# Shaping an antibody Fv against a Nif11 domain-containing protein

The surface covered by this antibody Fv, on a Nif11 domain-containing protein from Synechococcus elongatus, ran from the end of a helix, through a loop with exposed backbone, to a helical stretch bearing both hydrophobic and acidic side chains.

Target sequence: MSQEQECRFVERVLNARLRQVGQQISAAEVESLLALSEIQRLIQMGYQFCDRLQQFASSQQRPPLDCLGEVALSCGMPADLGIAAYETLTAPRPHSIP

Starting Fv: VH: QLQLQESGPGLVKPSETLTLTCTVSGGSISDDDSFWVWIRQPPGKGLEWIGHIHSSGSTNYNPSLKSRVTVSVDTSKNQFSLKLNSVAATDTALYYCARTGGLDGNKGFVIWGQGTLVTVSS VL: QSALTQPASVSGSPGQSITISCTGTSSDIGLLDRVSWYQQHPGKAPELMIYKVSNRPSGVSDRFSGSKSGNTASLTISGLQAEDEADYYCSSVSLYSQYVFGGGTKLTVL

A model of the two together, with the target as the first chain:
């Protein structure tokens, strides 16, 4: 279900940003955006962050959560993007609640 | 009905701090999920979002102004305020307060004040 | 420099239709359907005419319609009337938590 994880990642990133300006985006709106090249690039940045985080955390023998800030800074990545990637693209996926 | 009215000085000297206040009437500034907003319009130019404060106390500012701007709320007076530090001639503009959020979420700015002109000049 | 580009002016005759364009980047306007349009008469505050690309607030005439294709949004005013003479501003919400505006368009009714 990698596409569902990708939708959750994009929804998480966009809502975190939009809520700062009184806006929000629905899951259906996110699904309609997934084919766009800019959204696919955002998703690839999320996967690349997760790979780097895992490599760095393993090399330091530290939990990945404790390394988020250091890896985001080293990548020049906004912290909100890194947090969303870690929580949606690497963690075991929680079941949806109806 | 909810109304907004700006107040403050019309003239400010360069390098000083601009302080504007927006008085909210016909409604409460503590209304849940409200965004209280400052927008400006330089002479002969378009609108520029300055920033806002949410009813929770969270703020969000235009990155080009963030180092100089503060928005705050005074619930006892039903007002919110703009402070813009170290003003220059480029800060000369018509300043509006506005509201969004709540039932107006995703609509943008439904309710506006009438605007107040601020000139930065020595 | 405004983040969204609008024509400086447009004109039309009573009864005609006119369209005002609003163009920006993908991140400022293209990706999200969060375009709003504001009408501003001289000496008055802006008034919301269109939101989320094509929705009209209660009380706004159905002569006003909006659309978006790619990175360009459009406001169309049909059945043009003298009171439509005003400045028109588009706005959008960027992917970076910013409200962005166009430079404005002066509509003249001939």

All structures and changes in binding were computed, not measured. A script chose the swaps, making each design from the best one so far, called the reference. Binder residues carry VH or VL below, and residues without a chain label belong to the target. Numbering is sequential along each chain, with no antibody scheme applied.

## The target loop and the helix before it

The first design combined VH N106Q and VL V93Q. Both original residues lay against Q23, and the asparagine also hydrogen-bonded to the Q24 backbone. Predicted binding was sharply reduced. No reliable pose emerged, so the cause was unclear, though either longer side chain may have crowded the loop.

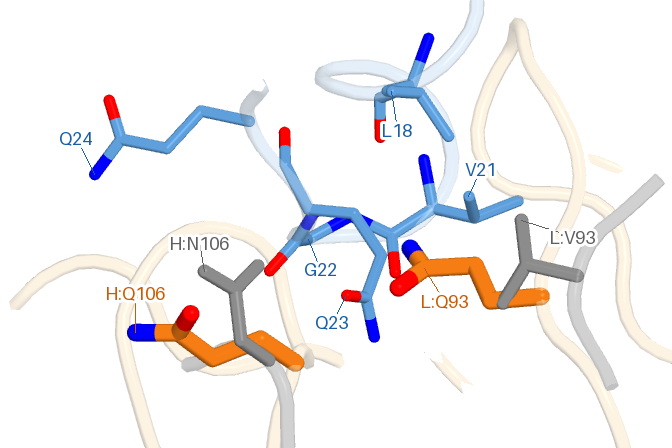
VL V93Q and VH N106Q near L18 and V21 to Q24, with old side chains in gray, new ones in orange and target residues in blue. Only one of the repeated predictions is pictured each time, with dashes for its possible hydrogen bonds; the text counts only contacts that most of the models share.

VH F35Y added a hydroxyl to a ring that rested on V21 and G22. The swap was predicted to diminish binding. The complex could not be modelled with confidence, leaving no contacts to explain why.

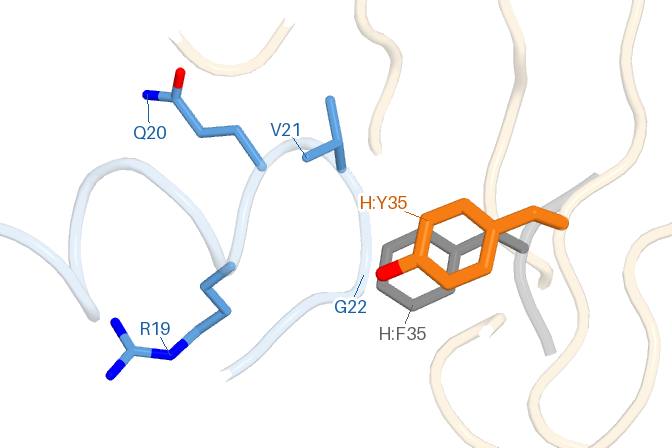
VH F35Y beside R19, Q20, V21 and G22.

Next came VH G101S, VL R34L and VL S97I. The glycine had no stable contact. The arginine hydrogen-bonded to Q23 and the Q24 backbone and formed a salt bridge with E29, while the serine bonded to Q20 and the R17 backbone. Predicted binding was reduced. The pose was uncertain, but hydrocarbon side chains cannot supply those polar bonds, a plausible cost.

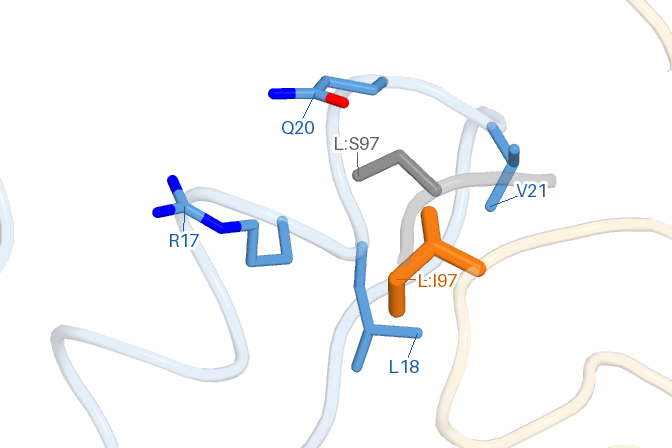
VL S97I with R17, L18, Q20 and V21.

## CDR-L1 and the contacts around it

VL L31I changed the branching of a leucine that lay against L36 and E38. This was predicted to boost binding, and the design became the reference. The isoleucine kept both neighbours and also reached I39, although VL L32 lost touch with L18. Its shape probably suited this patch better.

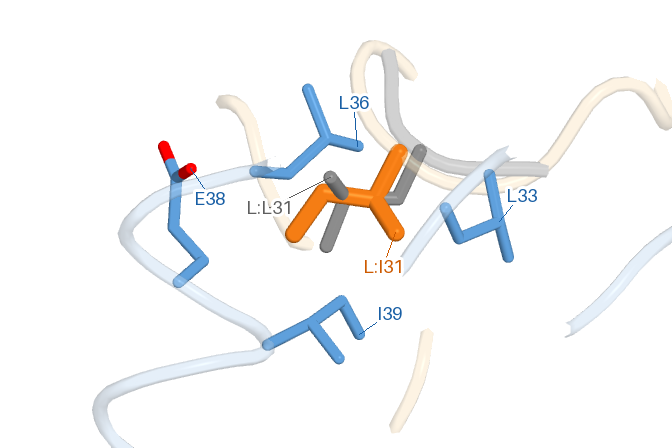
VL L31I among L33, L36, E38 and I39.

VH N106Y, VL S26R and VL S97Q replaced residues that hydrogen-bonded to the Q24 backbone, E38 and the R17 backbone, respectively. Together they were predicted to destabilize the complex severely. There was no dependable pose; larger side chains may not have fitted where small ones had bonded at close range.

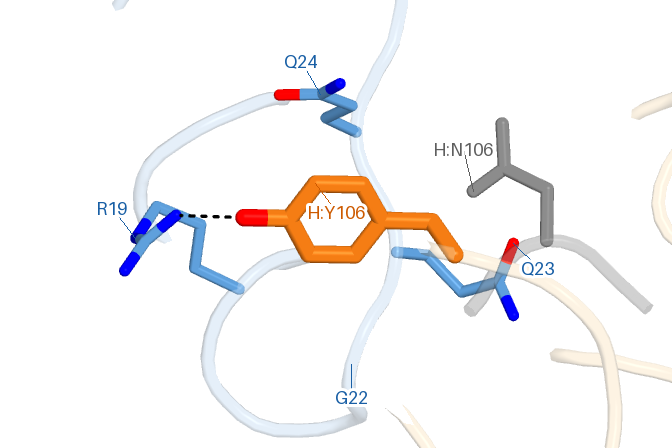
VH N106Y near R19, G22, Q23 and Q24.

Another design joined VH F35Y, VH G105S and VL I31F. The phenylalanine had covered Q20 to G22, the glycine had grazed G22, and the isoleucine had met L36, E38 and I39. Predicted binding was greatly reduced. The tyrosine bonded to the R19 backbone, but the serine found no lasting partner, VL F31 missed I39, and VL L95 lost its backbone bond to R17. These losses may have outweighed the gain, with no single swap clearly responsible.

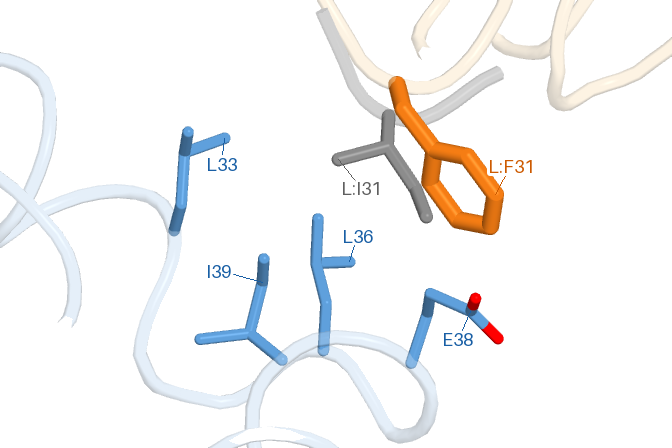
VL I31F beside L33, L36, E38 and I39.

VL D33I replaced an aspartate that only brushed E29. It was predicted to diminish binding. The isoleucine settled against L14 and L18, and VL V93 moved from Q23 to V21. These reasonable-looking contacts did not explain the result.

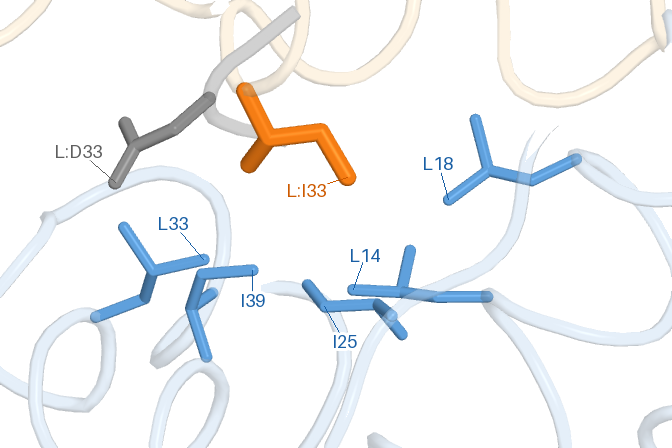
VL D33I with L14, L18, I25, L33 and I39.

VL R34K kept the positive charge of the arginine that linked Q23, the Q24 backbone and E29. Predicted binding was steeply reduced. Lysine retained the backbone bond but lost the Q23 hydrogen bond and the salt bridge. Arginine's longer reach and forked guanidinium group probably let it serve partners that one amine could not span.

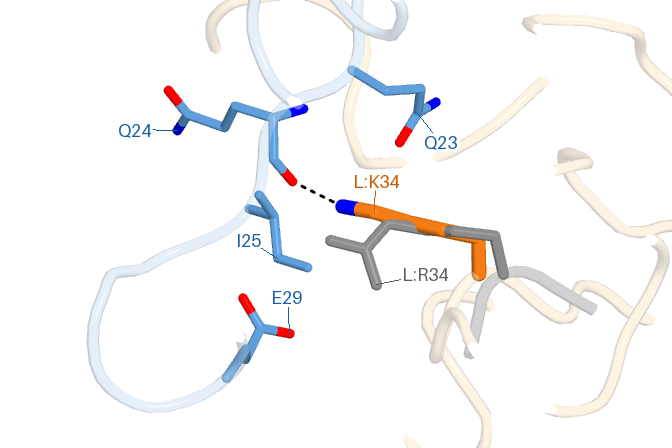
VL R34K facing Q23, Q24, I25 and E29.

## Around target R17, R19 and V21

VH F35Y was then paired with VL Y99W. The phenylalanine had lain across Q20 to G22, and the VL tyrosine had both pressed against V21 and bonded to its backbone. The pair was predicted to stabilize the complex, and both swaps entered the reference. VH Y35 bonded to the R19 backbone, VL W99 gave up the hydrogen bond but covered V21 and Q23, and VL V93 gained contact with V21. Since VH F35Y alone had fared worse in the starting design, its value may have depended on its neighbours.

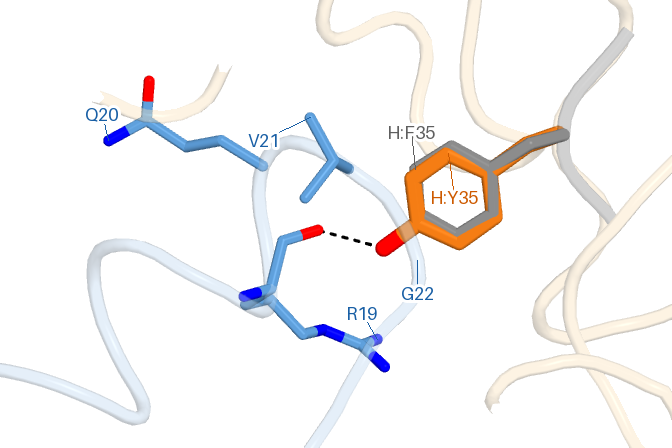
VH F35Y alongside R19 to G22.

VH D33F and VL S97T altered an aspartate salt-bridged to R19 and a serine bonded to the R17 backbone. They were predicted to diminish binding substantially. The phenylalanine made no persistent contact. Threonine touched R17 and bonded to Q20, but both it and VL L95 lacked the earlier hydrogen bonds to R17. Losing these or the salt bridge could have accounted for the drop.

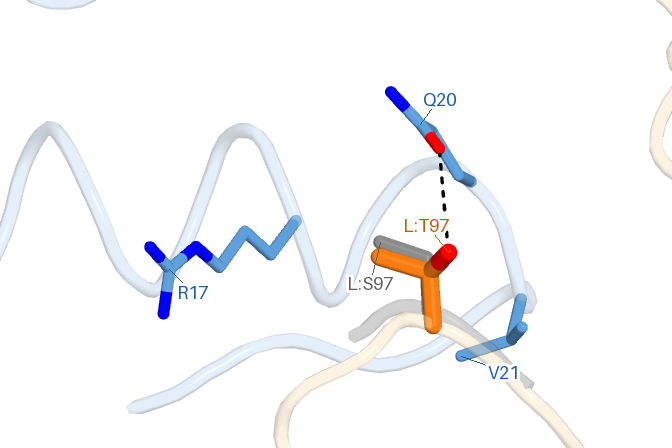
VL S97T next to R17, Q20 and V21.

The next design carried VH H54E, VL D33N and VL W99Y. The histidine had skimmed R19, the aspartate had sat near the similarly charged E29, and the tryptophan had covered V21 and Q23. Predicted binding was essentially unchanged, so the reference stayed. The glutamate formed a salt bridge with R19, the asparagine removed the like-charge pairing, and the tyrosine restored the V21 backbone bond. Those gains may have been offset by losing the larger ring.

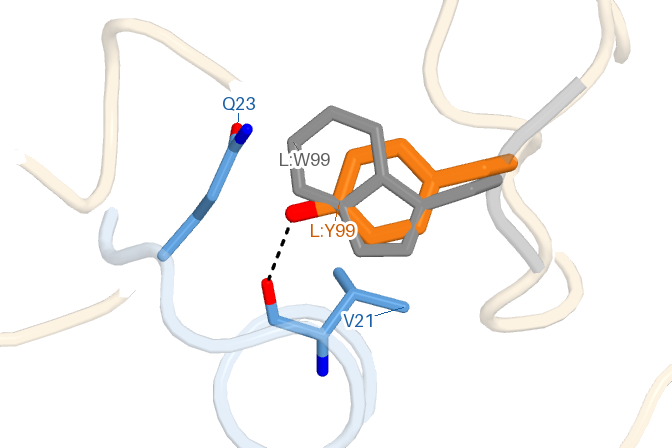
VL W99Y against V21 and Q23.

## The hydrophobic face of the helices

VH S55N, VL D33I and VL L95F came together. The serine had no regular partner, the aspartate lay near E29, and the leucine made a backbone hydrogen bond with R17. Predicted binding was improved, and all three were carried forward.

VL F95 kept that bond and laid its ring against V13 and R17, VL I33 met target L33, and VL L32 gained L14 and L18. VH N55 remained unengaged, while VL I31 drew away from L36 and E38 and VH N60 lost its bond to the Q20 backbone. Broader hydrophobic coverage was the likely benefit, though no swap could be credited separately, and VL D33I alone had earlier been unfavourable.

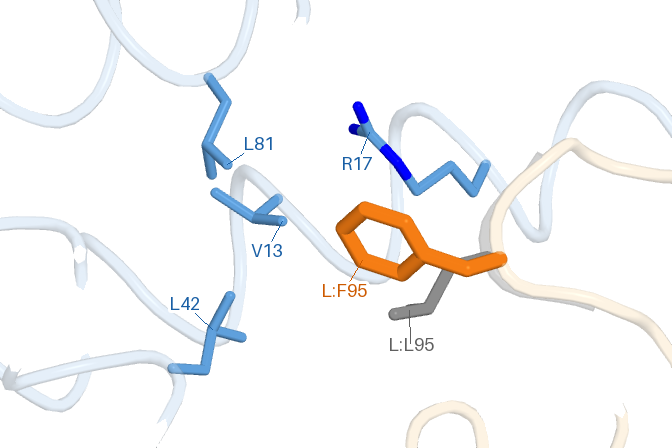
VL L95F with V13, R17, L42 and L81.

## The VH loops and their VL neighbours

VH N106T changed the asparagine that leaned on Q23 and bonded to the Q24 backbone. The swap was predicted to destabilize the complex. Threonine held neither contact, and although VH K107 moved onto Q23, VL K52 lost its salt bridge with E29. The short, branched side chain probably could not reach the backbone as the amide had.

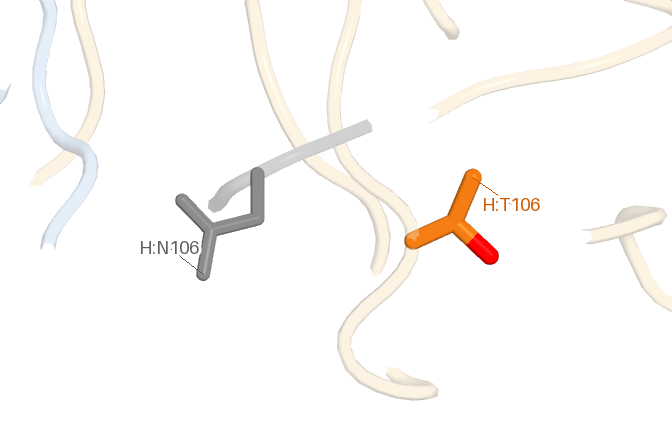
VH N106T, with the old binder laid onto the new pose.

VH N106P put proline in place of the same partner of Q23 and Q24. Predicted binding was reduced. Proline did not engage the target and the pose shifted, bringing CDR-L1 to R41 and L42 while VL L32 lost L14 and L18. The missing amide was again a likely cause, perhaps compounded by proline's rigid backbone.

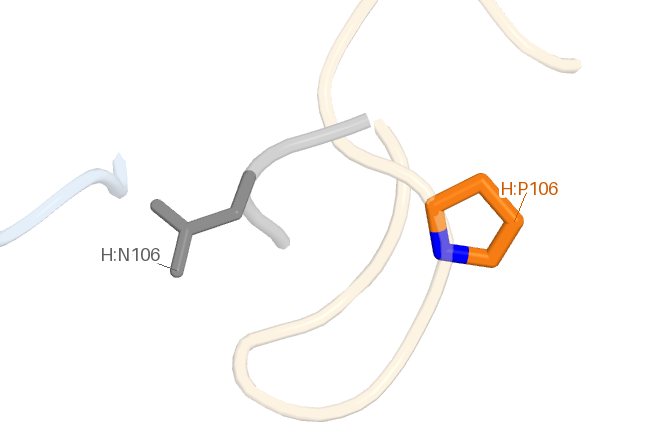
VH N106P, with the earlier binder superimposed on the new pose.

VH N60Y enlarged a residue in glancing contact with Q20 and V21. Predicted binding stayed about level, and the swap was not kept. The tyrosine rested on Q20, a contact that apparently added little.

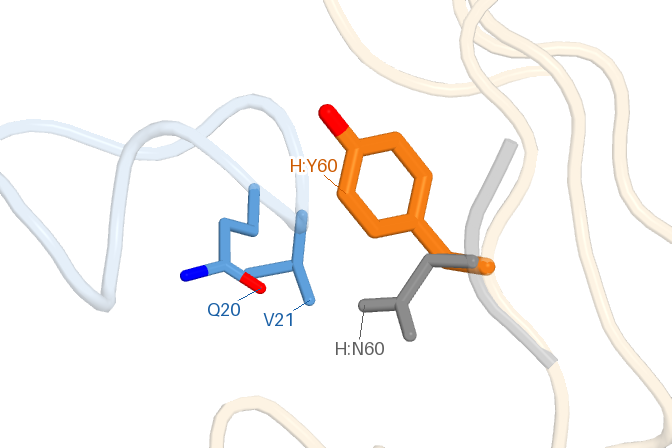
VH N60Y near Q20 and V21.

VH Y35F, VL I31V and VL L32G each trimmed a side chain. The tyrosine had bonded to the R19 backbone and covered V21 and G22; the isoleucine had lightly touched L14, E38, I39 and L42; and the leucine had nestled against L14 and L18. The combination was predicted to diminish binding. Phenylalanine covered Q20 to G22 without the bond, valine made no sustained contact, and glycine merely grazed L33 and L36. Both the missing hydroxyl and the thinner packing may have mattered.

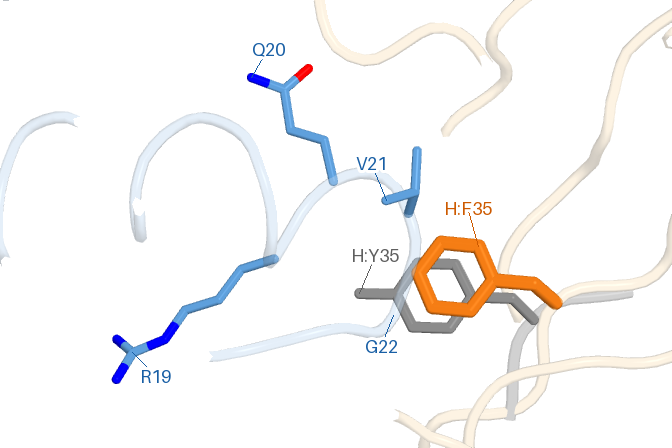
VH Y35F beside R19, Q20, V21 and G22.

VH N106S and VL S97Q shortened the residue bonded to the Q24 backbone and lengthened the one bonded to the R17 backbone. Predicted binding was drastically reduced. No trustworthy pose was available, but the result suggested that polarity without a suitable length was insufficient.

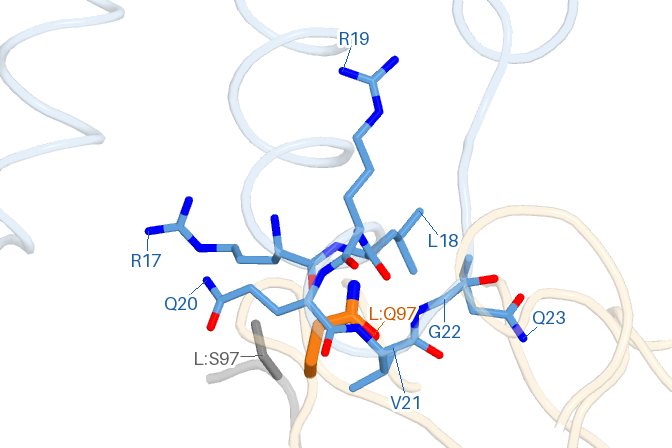
VL S97Q near the target stretch from R17 to Q23.

## The whole interface

The best design came from the VH S55N, VL D33I and VL L95F step and also carried VL L31I, VH F35Y and VL Y99W. Its predicted binding was greatly improved over the start, and its interface was modelled with confidence.

Final Fv: VH: QLQLQESGPGLVKPSETLTLTCTVSGGSISDDDSYWVWIRQPPGKGLEWIGHIHNSGSTNYNPSLKSRVTVSVDTSKNQFSLKLNSVAATDTALYYCARTGGLDGNKGFVIWGQGTLVTVSS VL: QSALTQPASVSGSPGQSITISCTGTSSDIGILIRVSWYQQHPGKAPELMIYKVSNRPSGVSDRFSGSKSGNTASLTISGLQAEDEADYYCSSVSFYSQWVFGGGTKLTVL

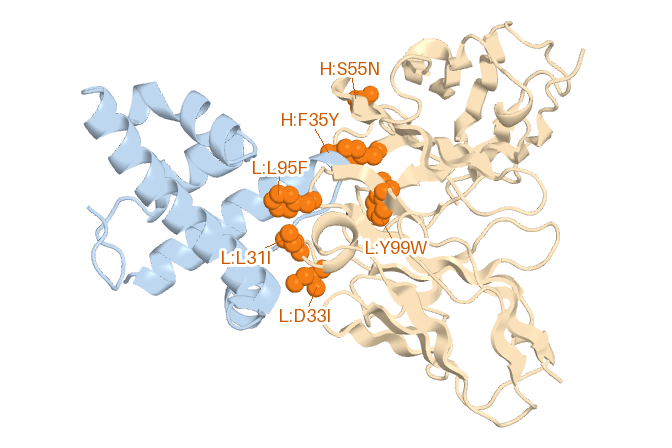
The final complex, with the target in pale blue, the binder in pale orange and side chains that differ from the start as orange spheres.

The predictions favoured a precise polar core: arginine at VL 34 for Q23, Q24 and E29, asparagine at VH 106 for the Q24 backbone, and serine at VL 97 for the R17 backbone. Every design that replaced one of these fared worse, although the serine was never changed alone. VH H52 bonded to the Q20 backbone, and VL K52 and VL K68 paired with E29 and E38, but these went untested.

Around that core, the predictions favoured aromatic and aliphatic side chains, mostly in combination. VH Y35 and VL W99 flanked V21, VL F95 covered V13 and R17, and VL L32 and VL I33 met the target's L14, L18 and L33. They argued against resizing the polar anchors, even conservatively, against trimming the surrounding packing, and against assuming that an extra contact alone would help.